A binder at this site had to cover methionine and aromatic side chains displayed on β-strands while also accommodating the long, positively charged arginines around them. The site belonged to a DUF4488 domain-containing protein from an unclassified Gemmatimonas, and the sequence used may represent a single domain.

Target sequence: MKHAHAFLGGALLALLAAVPAWGQELAQERAVDVSGVWEITSETPRGTMTRKVTFEQDGSSLTGTMETRMGSVPIQNGSVEGNKISFTVVFSRGERSFEMTYSGTVEGDTAKGTYQTPRGEVEWTAKRVAEQ

Starting minibinder, 64 residues: MMTADEIIEKMKKMTAEQLLEEMTALVEWFMSKDAGNYFDDSLTMEEFDRLFAAAYDLYYAKKQ

Predicted structure:
Amino acid sequence: MKHAHAFLGGALLALLAAVPAWGQELAQERAVDVSGVWEITSETPRGTMTRKVTFEQDGSSLTGTMETRMGSVPIQNGSVEGNKISFTVVFSRGERSFEMTYSGTVEGDTAKGTYQTPRGEVEWTAKRVAEQ
Amino acid sequence: MMTADEIIEKMKKMTAEQLLEEMTALVEWFMSKDAGNYFDDSLTMEEFDRLFAAAYDLYYAKKQ
């Protein structure tokens, strides 16, 4: 019965055309939800430094705030691609500005990466904290 | 430790690379409440603003 056996062959050929897009969409949805409060830790010549960032993710868009000694500042240019995140924190005083660009990889409730300064790269690690 | 005026006088003798390190350290201190108190535990925001402005302006003047 070639029609019944051709269903198996035809289905395999149709699956070749459709599978990549469907699989990618599902992986992105499951791999990425970084919303919440994170504690970021870095080692500097002056010792271990910690800071808090609150993320809100909407698809590939990442917004939020970082706490500073003068209150919270918004993160800028935030994005999420797969399990990778990036965002920029801009310190500004009048016309003077200083940028720190963060990038990293998230796995569950932990993350690691670097931030860029005009001086160079600094490594960081992070954990998602329960306090909201 | 040193006053903000004394630090600024030292900054005037620094290289551009040294000033960039000073500027970065000031911003890192500002962004973290757990960083070491590099600028003394009595550093005011007014003193911070003076130090950052000095490091910034001196850095960009020497880069040219």

Nothing here was measured: the structures were predicted, and every statement about binding was inferred from them.

In the starting model, the binder's second helix lay against target F91, F98 and M100 and reached target R46, R69 and R119. The following loop ran past target M49 and T50, and the third helix met target R93 and R96. Each design was made from, and compared with, the current lead, meaning the best design up to that point.

A25P, in the binder's second helix, was predicted to bind worse. Proline touched target R46 just as alanine had, but binder E28 lost its salt bridge to target R119 and binder T24 came away from target F98. Proline lacks the amide hydrogen that a helix needs, so local strain may have outweighed the new contacts between binder Y38 and target T44 and M49.

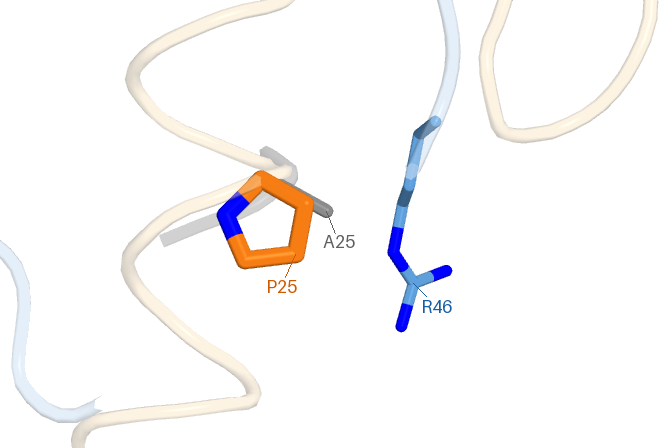
A25P beside target R46, with the old side chain in gray, the new one in orange and the target in blue. Dashes in these pictures mark polar contacts in a single prediction; the discussion ignores those that don't recur across predictions.

L20E, earlier in the same helix, left predicted binding about the same and was not kept. Leucine had rested on target P118 and R119, whereas glutamate retained only P118 and formed no salt bridge with the arginine. Binder T24 and E28 also lost hold of target R119, perhaps offset by new packing of binder E28 on target T44 and binder M31 on target M66.

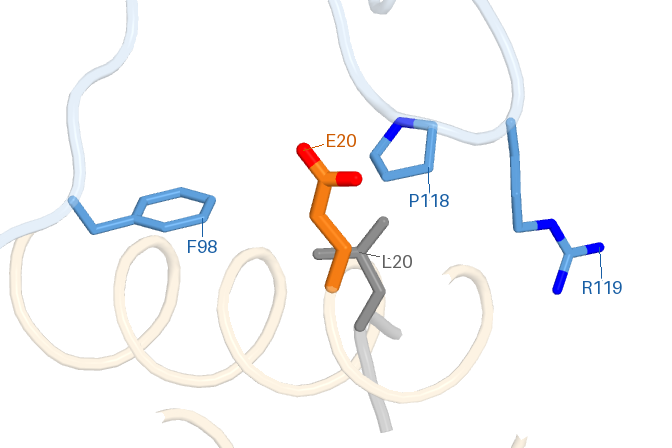
L20E with target F98, P118 and R119.

The calculation was indifferent to Y38F, in the binder's loop. Either ring lay against target R46, which suggested that the tyrosine hydroxyl contributed little in the starting design.

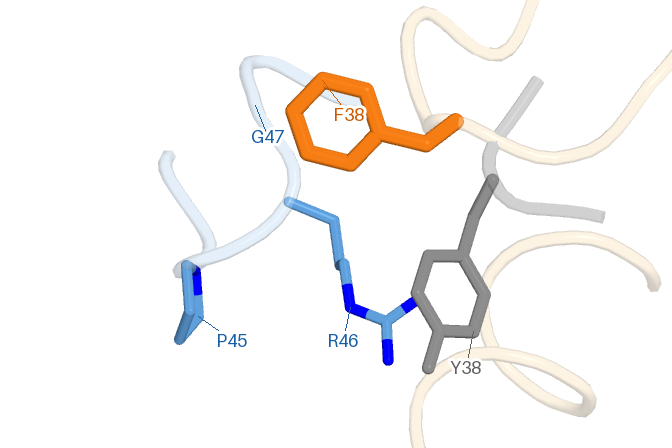
Y38F near target P45, R46 and G47.

L20I was predicted to be harmless, though no improvement. Isoleucine preserved both of leucine's contacts, with target P118 and R119. Together with the glutamate result, this pointed to a position that tolerated changes in both branching and polarity.

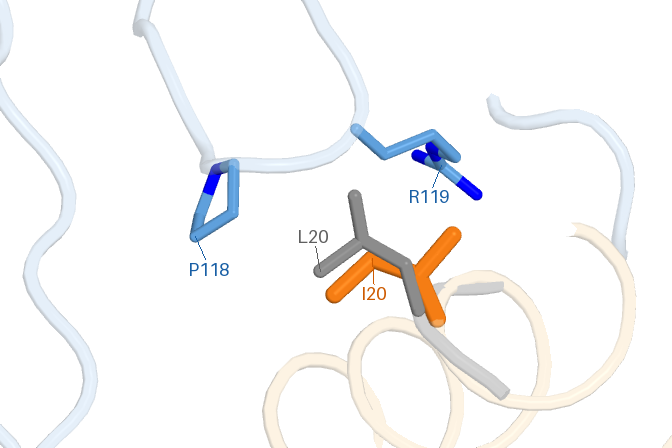
L20I alongside target P118 and R119.

F52V, in the third helix, made no appreciable difference to predicted binding. The phenylalanine had touched target F91, R93, R96 and F98, while the much smaller valine reached only F91. Binder M31 gained a contact with target M100, but the contacts did not fully explain why removing the ring cost so little.

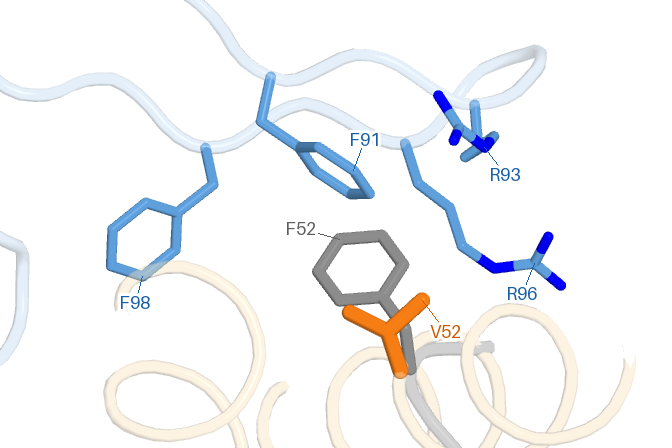
F52V among target F91, R93, R96 and F98.

With M45L, also in the third helix, the design was predicted to bind about as well as the current lead. Leucine took over methionine's contact with target M70, and one medium-sized nonpolar side chain apparently served as well as the other.

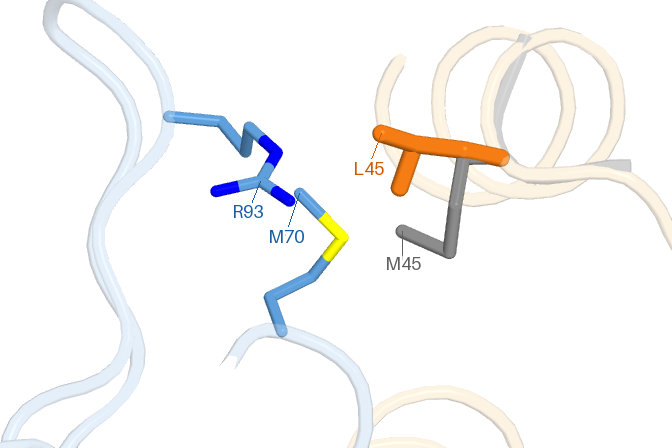
M45L with target M70 and R93.

The loop mutation S32A was disfavored by the calculation. Serine had packed against target M49 and hydrogen-bonded to the backbone of target T50, while its own backbone bonded to target R69. Alanine kept only the M49 contact, and the binder shifted, drawing its L20 and T24 away from target R119. The small hydroxyl probably helped hold the loop in register with the target strand, which a methyl group could not do.

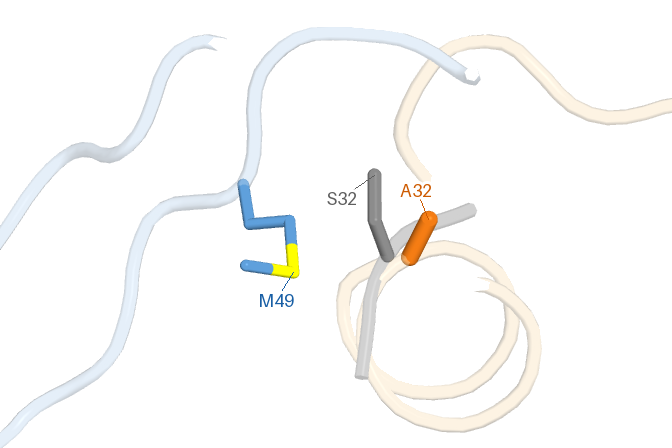
S32A at target M49, with the old binder superimposed on the new pose.

D49Y came out neutral in the prediction. On the third helix, aspartate had formed a salt bridge with target R93; tyrosine gave up that pairing and lay against target R93 and F91. Added packing may have compensated for the missing charge. The bridge from binder E28 to target R119 disappeared too, without a net penalty.

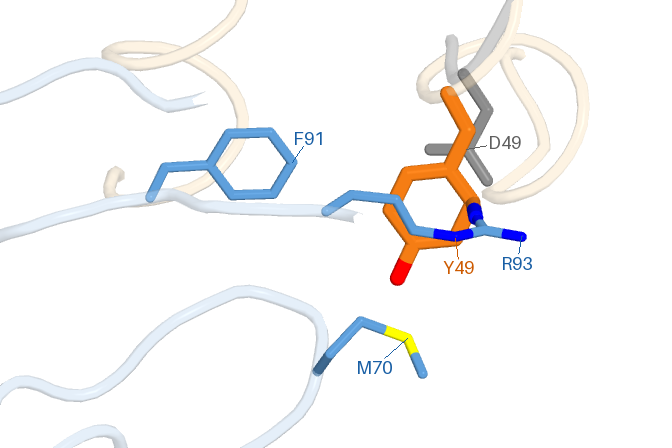
D49Y facing target M70, F91 and R93.

Predicted binding was likewise unchanged by D34G. The loop aspartate's hydrogen bond to target T50 was lost, and glycine only grazed target R69. Meanwhile binder E28 picked up a salt bridge with target R46, so one polar interaction may have stood in for another.

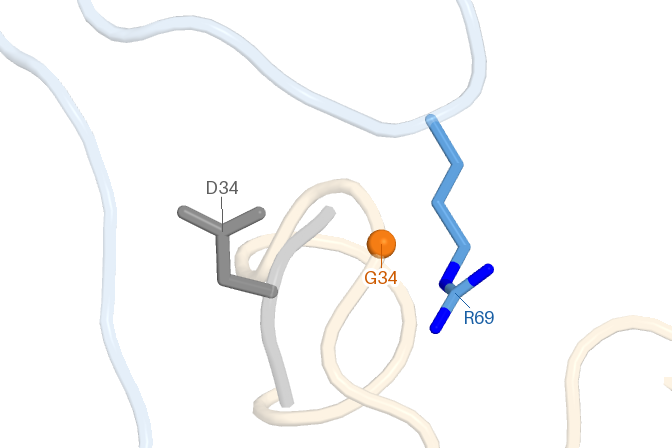
D34G near target R69, with the old binder overlaid on the new pose.

Y56R was predicted to bind far worse. Tyrosine at this third-helix position had lain against target R96, but the mutant could not be placed on the target with confidence, so its contacts were unknown. A plausible cause was repulsion, since a positive side chain had replaced an aromatic ring beside a target arginine.

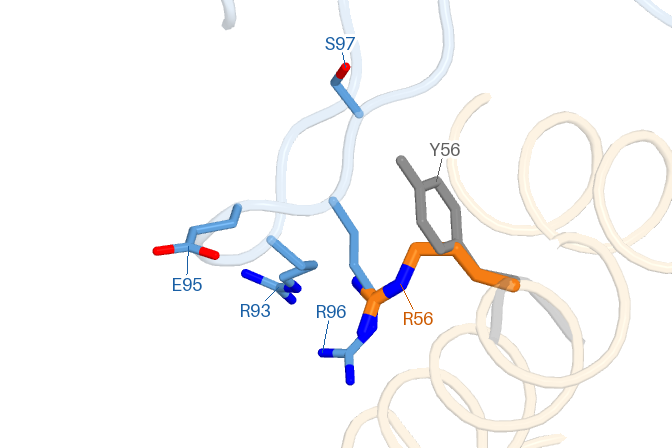
Y56R superimposed on the earlier design's pose, with target R93, E95, R96 and S97.

F52Y was neither favored nor disfavored by the calculation. The ring still met target F91, R93 and R96, and the tyrosine added a hydrogen bond to the backbone of R96 while losing target F98. A new hydrogen bond need not bring a net gain, because both partners must give up bonds to water.

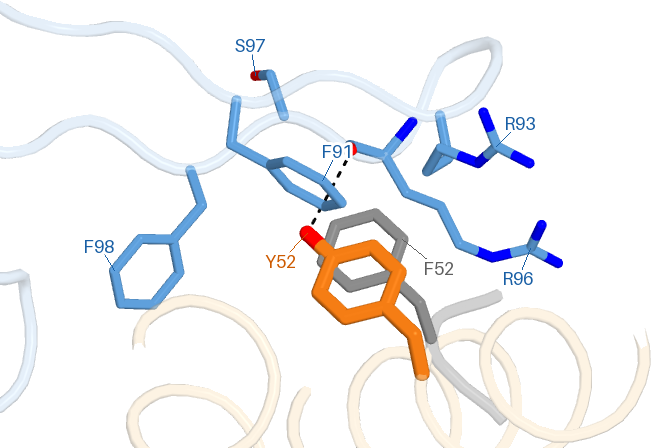
F52Y surrounded by target F91, R93, R96, S97 and F98.

Y56M was predicted to be harmful, leaving the starting design as the current lead. Methionine still touched target R96, but farther away binder L20, T24 and E28 all lost interactions with target R119. A flat aromatic face can pair well with an arginine's guanidinium group, and its absence could explain why both replacements at binder position 56 fared poorly, the neutral one less severely.

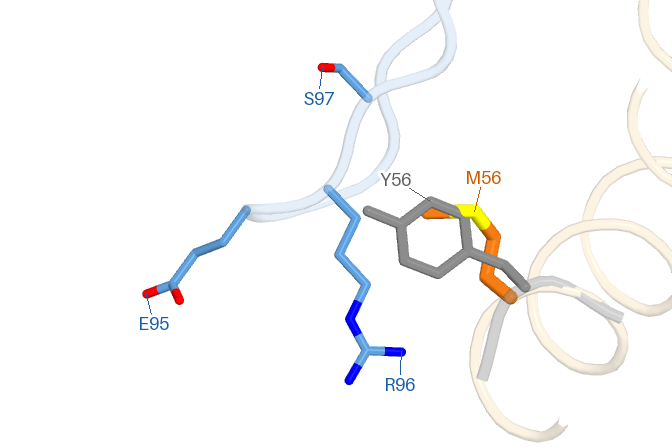
Y56M next to target E95, R96 and S97.

F48H, in the third helix, was predicted to bind better and became the current lead. Phenylalanine had packed against target F91, whereas histidine made no persistent contact with the target. The gains appeared elsewhere: binder M31 reached target M100, the backbone of binder D34 hydrogen-bonded to target R69, and binder Y38 bonded to target T44, although binder F30 left target T68. The smaller ring may have let the neighboring helix and loop settle differently, an indirect effect that the contacts could only suggest.

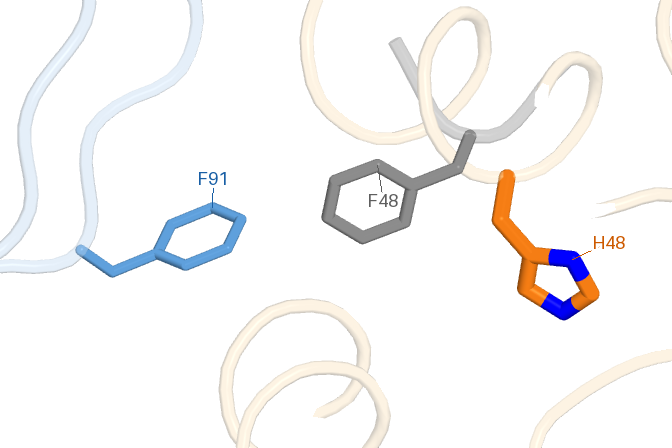
F48H and target F91.

Added to F48H, K33I had little effect on predicted binding and was not carried forward. The backbone hydrogen bond from this loop position to target T50 survived, and isoleucine added packing against target T50, K52 and E67. Those gains may have been cancelled by losses that included the hydrogen bonds from binder S32 to target R69 and from binder Y38 to target T44.

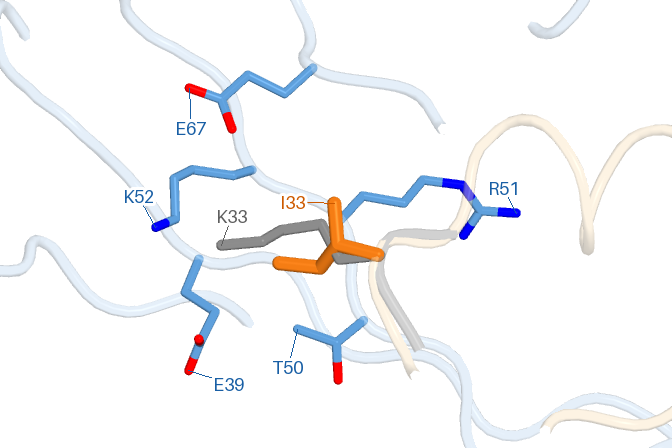
K33I with target E39, T50, R51, K52 and E67.

The calculation placed F30L level with the current lead. Like phenylalanine, leucine at this second-helix position packed against target M70 and F91 and kept a backbone-to-backbone hydrogen bond with target R69, so an aromatic ring seemed unnecessary. Nearby, binder S32 exchanged its bond to the backbone of target T50 for a main-chain bond with target R69.

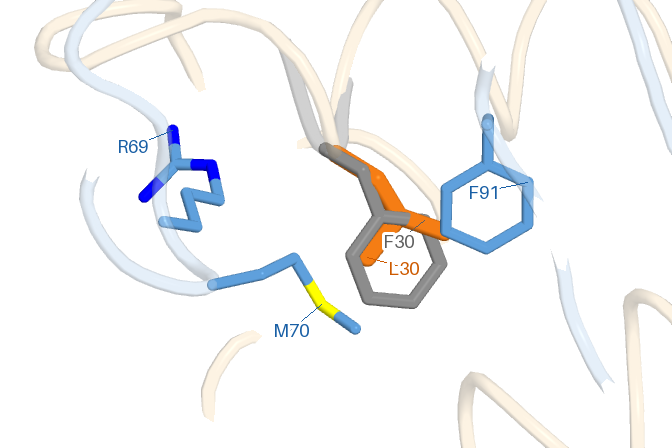
F30L against target R69, M70 and F91.

F52L was predicted to bind worse than the current lead. Leucine kept target F91 and reached target F98, but gave up the ring's contacts with target R93 and R96. That loss alone was an incomplete explanation, because valine had shed the same contacts without penalty. Valine, however, had been tried with binder F48 still present, so the ring at position 52 may have mattered more once its neighbor was histidine.

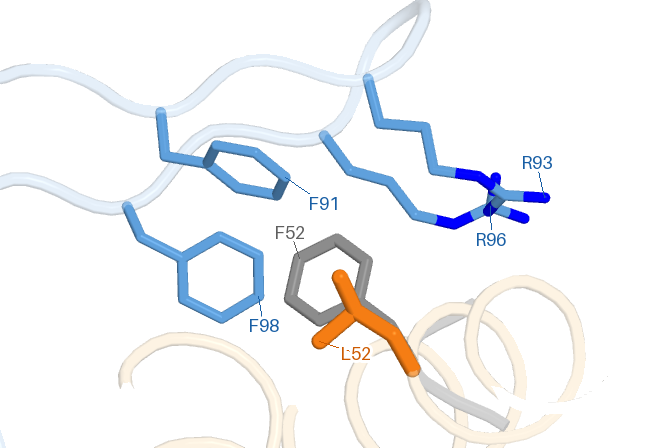
F52L amid target F91, R93, R96 and F98.

Y38I was predicted to be harmless but offered no advantage. Isoleucine stayed against target R46 and traded tyrosine's hydrogen bond with target T44 for nonpolar contact with target M49. Even with the loss of the backbone bond from binder D34 to target R69, the exchange appeared roughly even.

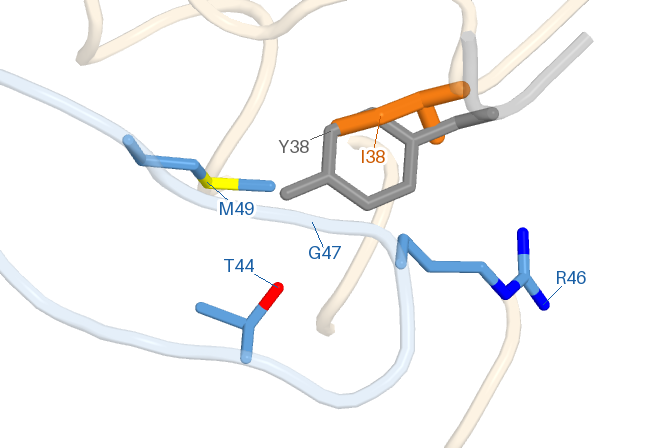
Y38I beside target T44, R46, G47 and M49.

Y38P was favored by the calculation and was kept. Proline lost the hydrogen bond to target T44 and only brushed target R46. Binder E28 now formed a salt bridge with that arginine, while binder K33 gained packing on target T68 and a backbone hydrogen bond to target R69. In return, binder E22 lost its bridge to target R46, binder T24 its contact with target T117, and binder E28 its hydrogen bond to target Y115. Since phenylalanine and isoleucine had both been neutral here, the benefit plausibly came from proline's restriction of the loop backbone.

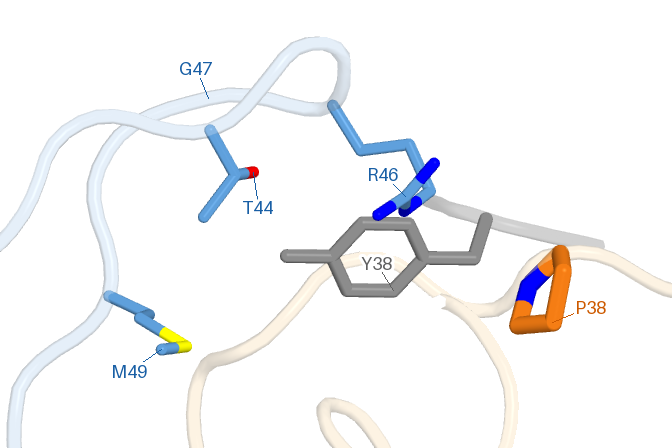
Y38P beside target T44, R46, G47 and M49.

The best design overall was F48H+Y38P, which had a confidently modelled interface and was predicted to bind far better than the starting minibinder.

Its sequence: MMTADEIIEKMKKMTAEQLLEEMTALVEWFMSKDAGNPFDDSLTMEEHDRLFAAAYDLYYAKKQ

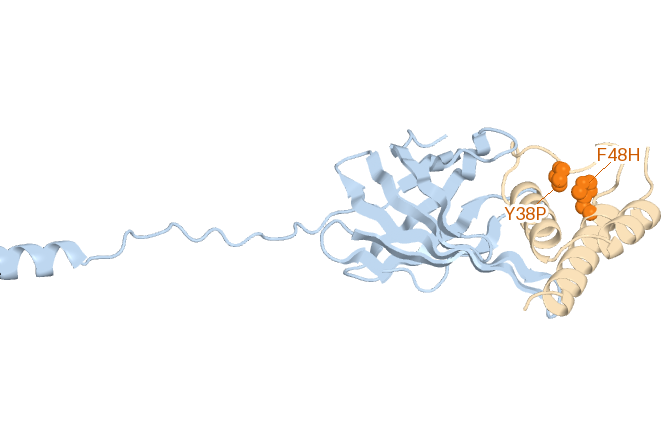
The whole F48H+Y38P complex, with the target in pale blue, the binder in pale orange and the mutated side chains as orange spheres.

Taken together, the predictions favored a nonpolar helical face with acidic and aromatic partners for the surrounding arginines. Binder M23, T24, V27, F30 and M31 covered the patch formed by target M70, F91, F98 and M100. Around it, binder E21 and E28 paired with target R119, E28 also with target R46, binder D49 with target R93 and binder D57 with target R96. Of these binder positions, only 30 and 49 were varied, accepting leucine and tyrosine respectively, so the roles of the others rested on modelled contacts alone.

The clearest side-chain preferences in the binder were for a small hydrogen-bonding residue at 32, near the backbone of target T50, and an aromatic ring at 56, against target R96. The calculation also favored histidine at 48 and proline at 38, although neither made much contact with the target, and with H48 present it preferred phenylalanine to leucine at 52. Binder positions 20, 33, 34 and 45 tolerated the replacements tried. The predictions argued against proline within the helix at 25, against removing the hydroxyl at 32 or the ring at 56, and most strongly against an arginine at 56 facing target R96.